User: The target is protein S100 from Percidae: MSKLQTAMAILIEVFHSYSGKEGDKNKLNKSELKNLLKTELKIDGGDSREIEGMMRELDADRDGEVNFQEYVTLVAAMTMISNEFFQK
The starting binder is a nanobody: QVQLVESGGGLVQPRGSLRLSCAASGFSISLALVSWYRQAPGKEREMVSTILSLFDGINYSDSVKGRFTISRDNAKNTVYLHMNSLKPEDTAVYYCNARALRSGPWGQGTQVTVSS

This is the structural model for those sequences.
Amino acid sequence: MSKLQTAMAILIEVFHSYSGKEGDKNKLNKSELKNLLKTELKIDGGDSREIEGMMRELDADRDGEVNFQEYVTLVAAMTMISNEFFQK
Amino acid sequence: QVQLVESGGGLVQPRGSLRLSCAASGFSISLALVSWYRQAPGKEREMVSTILSLFDGINYSDSVKGRFTISRDNAKNTVYLHMNSLKPEDTAVYYCNARALRSGPWGQGTQVTVSS
């Protein structure tokens, strides 16, 4: 697999390893999202208001859960911010 | 409310040290690109140092490498600029800026004066 194909496969695998634990196995609840961010990105002591704000802005379904499309959107936003660093 | 507040500036003698703080509220520095800039009278604002928490990335301008150190404390949601071996040329107003998921705030600035 190419580097890009590998990155996409890992991105998908990460989502399902957290969303598959409880409730709707195709969505992340708030707890699963926090665990994903903590484990994968070391975001552990941050402002919980920002995480809740991100879930709200991603417009998870009305029960506050995050689907795969919204997760990819979040990852893309974080990637774009990080890319600004590498362009300096 | 998204906000950055700088502190720690002051008057210092050459070869002295200061620590500047940039305290963030309304967003997490863990998800942000935070940069220190400075502006001396009659000069353009210039980048001093930047930190990307997500990948532990740190950059410095050539003029401060080896003298300044940027760091973060995620628990306090604060970025620091440790300034050592200060020179009169470092005299400026120092600003922090963040690029966050939903905003790009600037702080109000803190004055650093290095007297000869």
How does it sit on the target?

Reply: Every structure and binding effect here is computed, not measured. Numbering runs sequentially along each chain, with no antibody scheme.

The nanobody lies against a largely helical surface. In CDR1, S30 and L31 meet target I43, L31 also reaches target M54 and M78, and L33 rests on target E84 and F85. In CDR2, T50, L52 and N59 surround target F85, L52 and F55 touch target S82, and L54 meets target L41. In CDR3, R99 forms a salt bridge with target E84, L101 covers target L74 and A77, and R102 leans on target E57.

User: What does L31F in the binder do to binding?

Reply: Predicted binding is about unchanged. The ring keeps target I43 but trades M54 and M78 for D47 and E50, while binder S28 and S30 gain hydrogen bonds to target D47. These may offset the lost methionine packing. The starting design remains the parent sequence, the base for the next round.

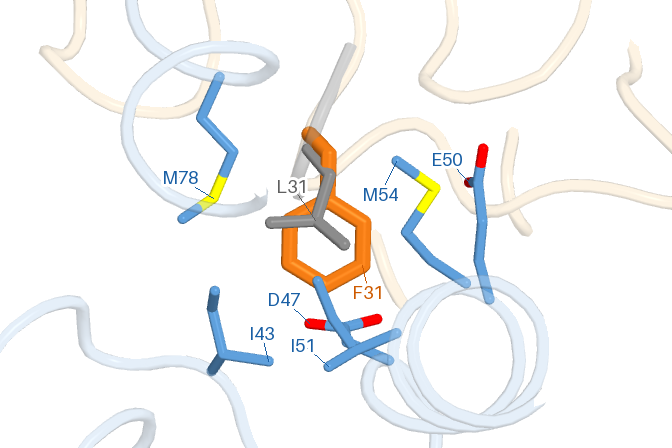
L31F beside target I43, D47, E50 and M54, with the old side chain gray, the new one orange and target residues blue. Each close-up shows one of several predicted models, with close polar atoms joined by dashes; the text follows the consensus of the predictions, so the two can differ.

User: With N59Y, does the binder become less sticky?

Reply: No, it is modelled as about equally sticky. The longer tyrosine leaves target F85 for K88, which binder M47 and T50 now also touch. This looks like an even trade, and the swap is not kept.

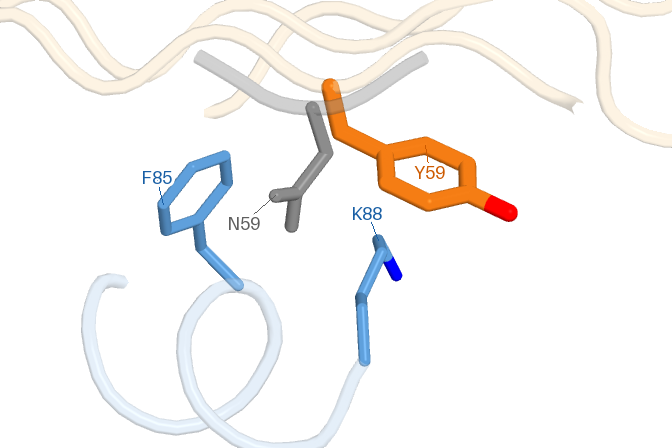
N59Y with target F85 and K88.

User: Does L52W strengthen the binder's hold?

Reply: Yes, it strengthens predicted binding. Leucine touches target S82 and F85; tryptophan keeps both, adds M78 and I81, and hydrogen bonds to S82. A broad ring with an NH donor plausibly suits this greasy patch around a serine.

Elsewhere, binder F27 and S28 engage target E57 and binder L33 reaches target I81, while binder S30 loses target I43 and binder L101 loses target A77. L52W enters the parent sequence.

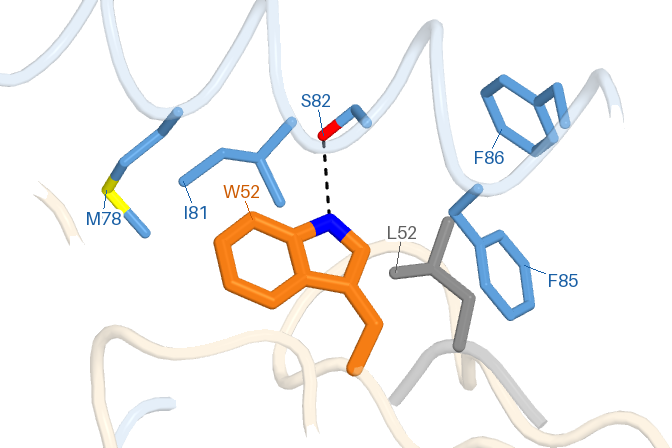
L52W among target M78, I81, S82 and F85.

User: Predict the effect of F55L on complex formation.

Reply: It is predicted to be disfavoured. Binder F55 now spans target S82 and F86, whereas leucine reaches only F86. The backbone hydrogen bond between binder S28 and target E57 also goes. An aromatic ring probably covers this stretch of helix better, and F55 stays.

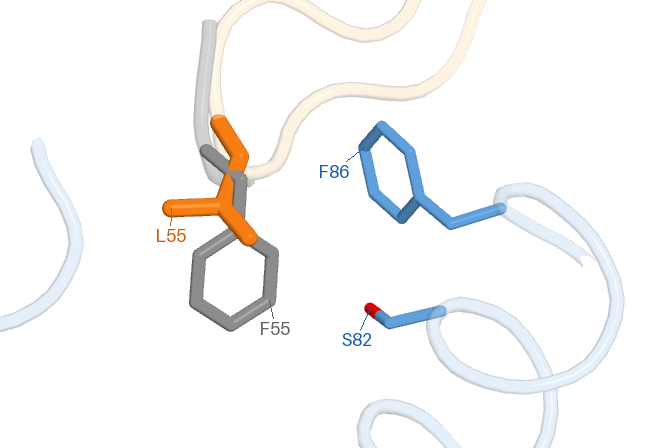
F55L beside target S82 and F86.

User: Would L33F/L54V likely compromise the hold?

Reply: Yes, the predicted hold is far weaker. In the parent sequence, L33 sits against target I81 and F85, and L54 against target L41 and M78. The variant cannot be placed reliably, so its contacts are unknown. Crowding at 33 or lost reach at 54 could be responsible. Neither swap is kept.

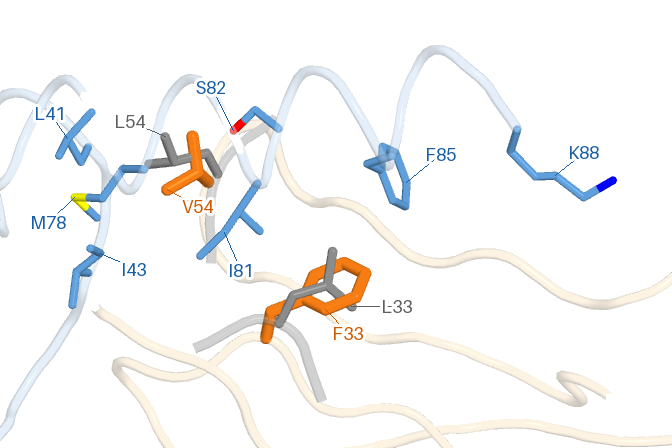
L33F/L54V with target L41, M78, I81 and F85.

User: What consequence does S28I have for binding?

Reply: Computed binding becomes weaker. Isoleucine lies against target E50, I51 and M54, binder S30 bonds to the backbone of target D44, and binder L101 meets target L58. However, target E57 loses both its backbone hydrogen bond with binder residue 28 and its contact with binder F27. The new packing apparently fails to repay that loss, and the swap is dropped.

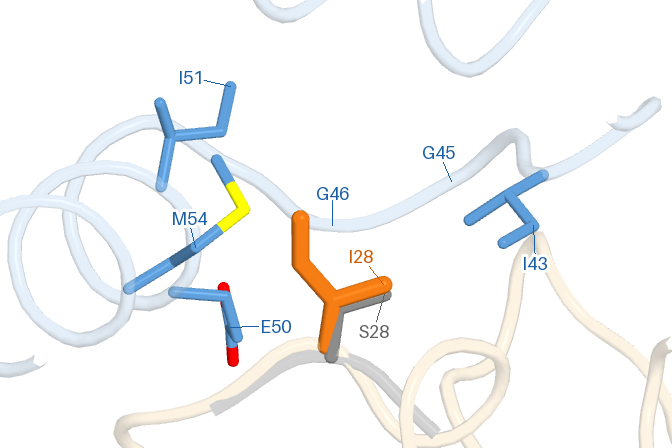
S28I near target E50, I51 and M54, with the old binder laid onto the new pose.

User: Is the S28T variant less sticky?

Reply: No, it is predicted to be stickier. Threonine keeps the backbone hydrogen bond to target E57, adds another hydrogen bond to it, and touches target M54. Binder L101 gains contact with E57 as binder F27 loses it. Threonine seems to combine some of isoleucine's packing with a hydroxyl suited to the acidic neighbour. S28T joins L52W in the parent sequence.

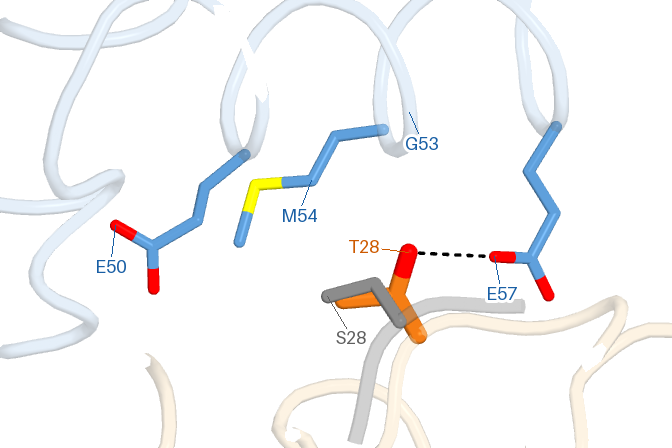
S28T with target E50, G53, M54 and E57.

User: Does T50W/L54V strengthen binding?

Reply: No, predicted binding gets much weaker. Binder W50 keeps target F85 but loses K88, and the shorter V54 keeps target M78 but loses L41. Hydrogen bonds from binder T28 to target E57 and from framework Y37 to target K88 vanish, while CDR1 instead meets target I43, D44 and E50. The bulky ring may shift the binder, but this round cannot separate the swaps. Both are discarded.

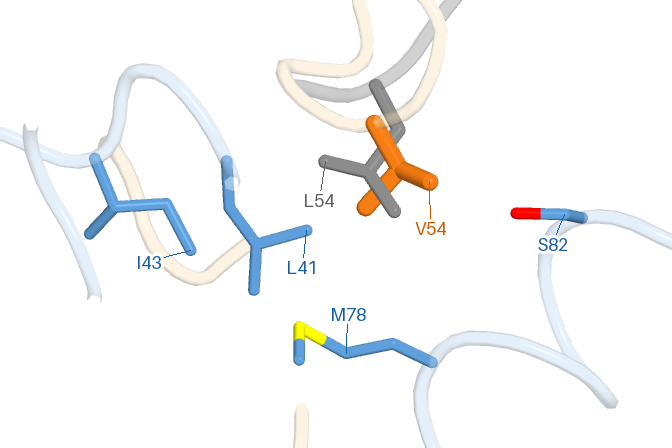
L54V near target L41, I43, M78 and S82.

User: What is the outlook for complex formation with G57R/R99N?

Reply: It is predicted to be strongly disfavoured. Binder G57 only grazes target F85, while R99 lies along target I81 and E84 and pairs its charge with E84. No dependable arrangement emerges for the variant. Neutral asparagine cannot form that salt bridge, and replacing glycine may strain CDR2, so either could matter. The parent sequence stands.

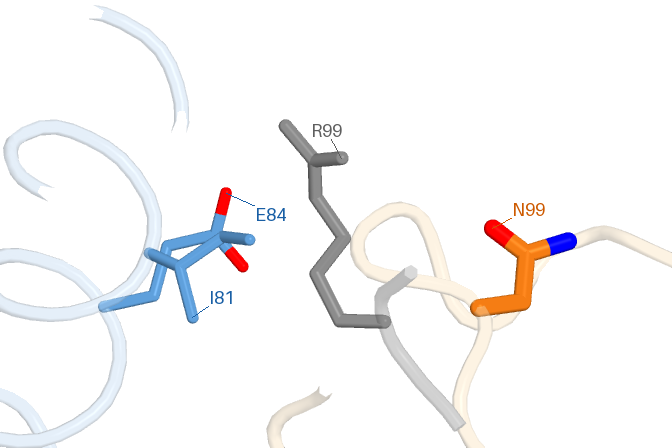
R99N near target I81 and E84, with the variant laid onto the earlier design's pose.

User: Would N59I loosen the hold?

Reply: Unlikely; the modelled hold stays about the same. Isoleucine touches target F85 just as asparagine does, and its greasier side chain finds no new partner. The parent sequence is unchanged.

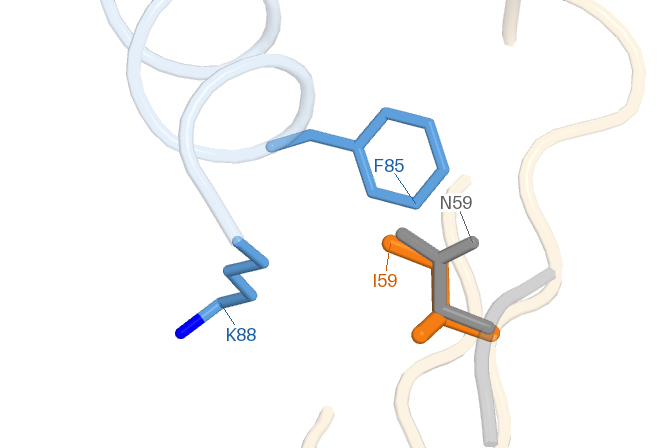
N59I beside target F85 and K88.

User: How does W52F/R102I affect binding?

Reply: Predicted binding becomes far weaker. Phenylalanine still contacts target M78, I81, S82 and F85, but has no donor for the S82 hydrogen bond. Binder I102 loses arginine's bond to the backbone of target E57 and finds no stable replacement, and binder T50 leaves target K88. The missing hydrogen bonds are a plausible cause, though each swap's share is unknown. Neither is kept.

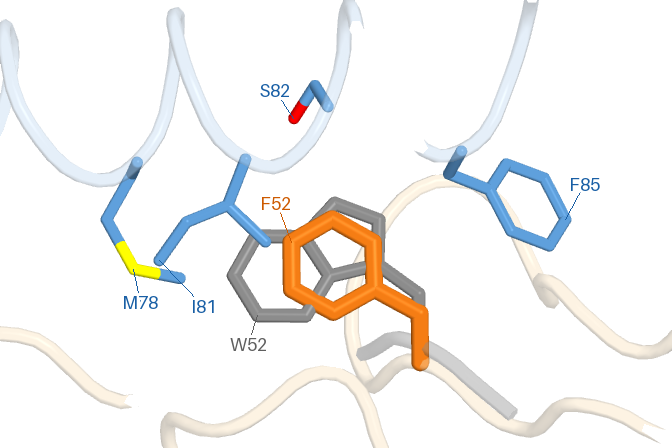
W52F among target M78, I81, S82 and F85.

User: With T50H, does the binder lose stickiness?

Reply: Yes, it is predicted to be much less sticky. Threonine rests on target F85 and K88, whereas histidine merely brushes F85. Binder T28 also leaves target M54 and E57, and CDR1 bonds to the backbone of target D44 and G45 instead. The variant carrying T50W shows a similar shift, suggesting little room for a ring here. T50 stays.

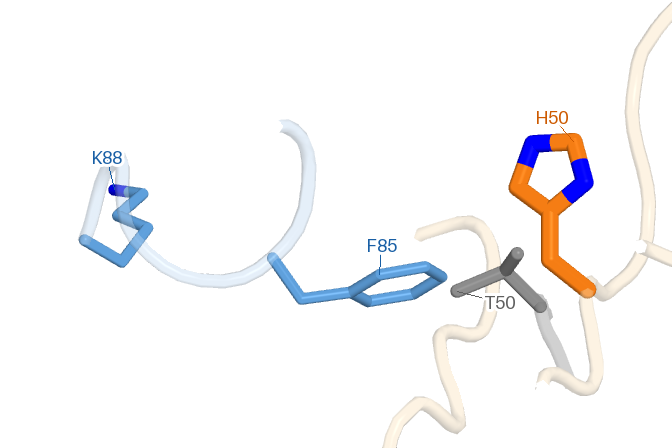
T50H with target F85 and K88.

User: Does N59I/G104N tighten the binder's grip?

Reply: Yes, computed binding strengthens. Binder residue 59 touches target F85 before and after, and residue 104 in CDR3 has no lasting target contact in either form. Since N59I alone changes little, G104N appears to contribute, by itself or together with I59, but the contacts do not explain how. Both swaps enter the parent sequence.

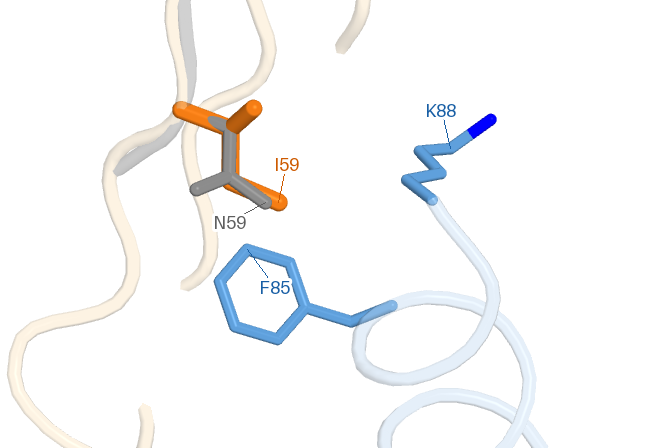
N59I alongside target F85 and K88.

User: Predict what L54P does to complex formation.

Reply: It is predicted to leave it largely unaffected. Proline gives up target L41 and M78 for I43. Binder L31 also gains target I43 and binder D56 meets target K42, while binder F55 loses target S82. The loop seems to find a comparable alternative fit, and the parent sequence keeps L54.

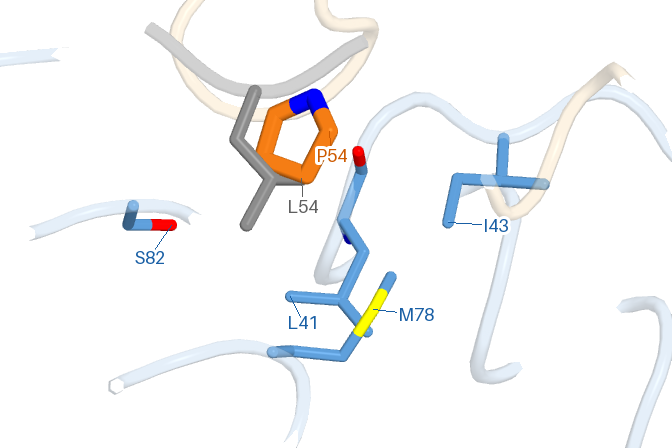
L54P near target L41, I43, M78 and S82.

User: Is L33W likely to compromise the hold?

Reply: Yes, the expected hold is far weaker. Leucine nestles against target I81, F85 and K88, while the tryptophan variant has no trustworthy placement. Together with the variant carrying L33F, this suggests that the site is too tight for an aromatic ring. L33 stays.

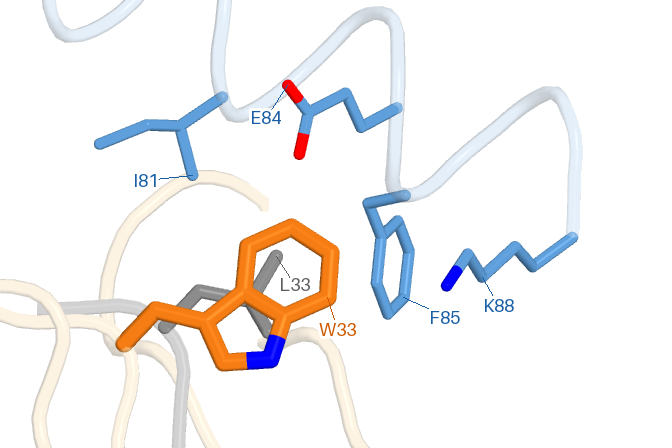
L33W with target I81, E84, F85 and K88.

User: What consequence does F55Y have?

Reply: Essentially none for predicted binding. Tyrosine covers target S82 and F86 as phenylalanine does, and binder L31 picks up target I43. Set beside F55L, this suggests that the ring matters and the hydroxyl adds little. The swap is not kept.

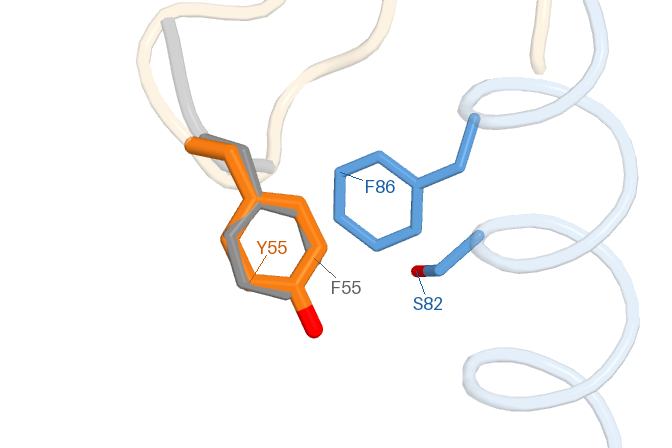
F55Y beside target S82 and F86.

User: Which design comes out best, and what does this target want from a binder?

Reply: The best carries S28T/L52W/N59I/G104N and is predicted to bind far better than the start, with a confidently modelled interface. Its sequence is: QVQLVESGGGLVQPRGSLRLSCAASGFTISLALVSWYRQAPGKEREMVSTIWSLFDGIIYSDSVKGRFTISRDNAKNTVYLHMNSLKPEDTAVYYCNARALRSNPWGQGTQVTVSS

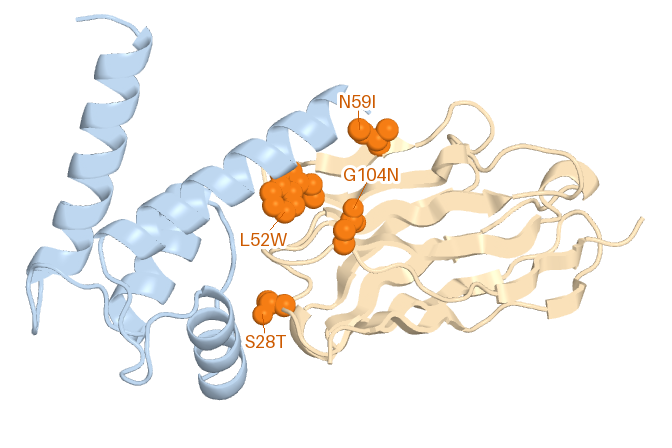
The whole final complex, with the target pale blue, the binder pale orange and the S28T/L52W/N59I/G104N side chains as orange spheres.

The predictions favour covering the target's helical patch of M78, I81, F85 and F86 with closely fitting, mostly nonpolar side chains. On the binder, that means tryptophan at 52, which also bonds to target S82, an aromatic ring at 55, leucine at 33 and a compact threonine at 50.

Around that core, the favoured design has polar anchors: binder T28 and R102 on target E57, binder R99 on target E84, and binder Y37 on target K88. Of these, only position 28 is tested alone. Binder positions 31, 54 and 59 accept some variation, and I59 with N104 helps as a pair.

The predictions argue against rings at binder 33 or 50, leucine at 55 and isoleucine at 28. They also urge caution with combined swaps that strip away the hydrogen bonds or the salt bridge.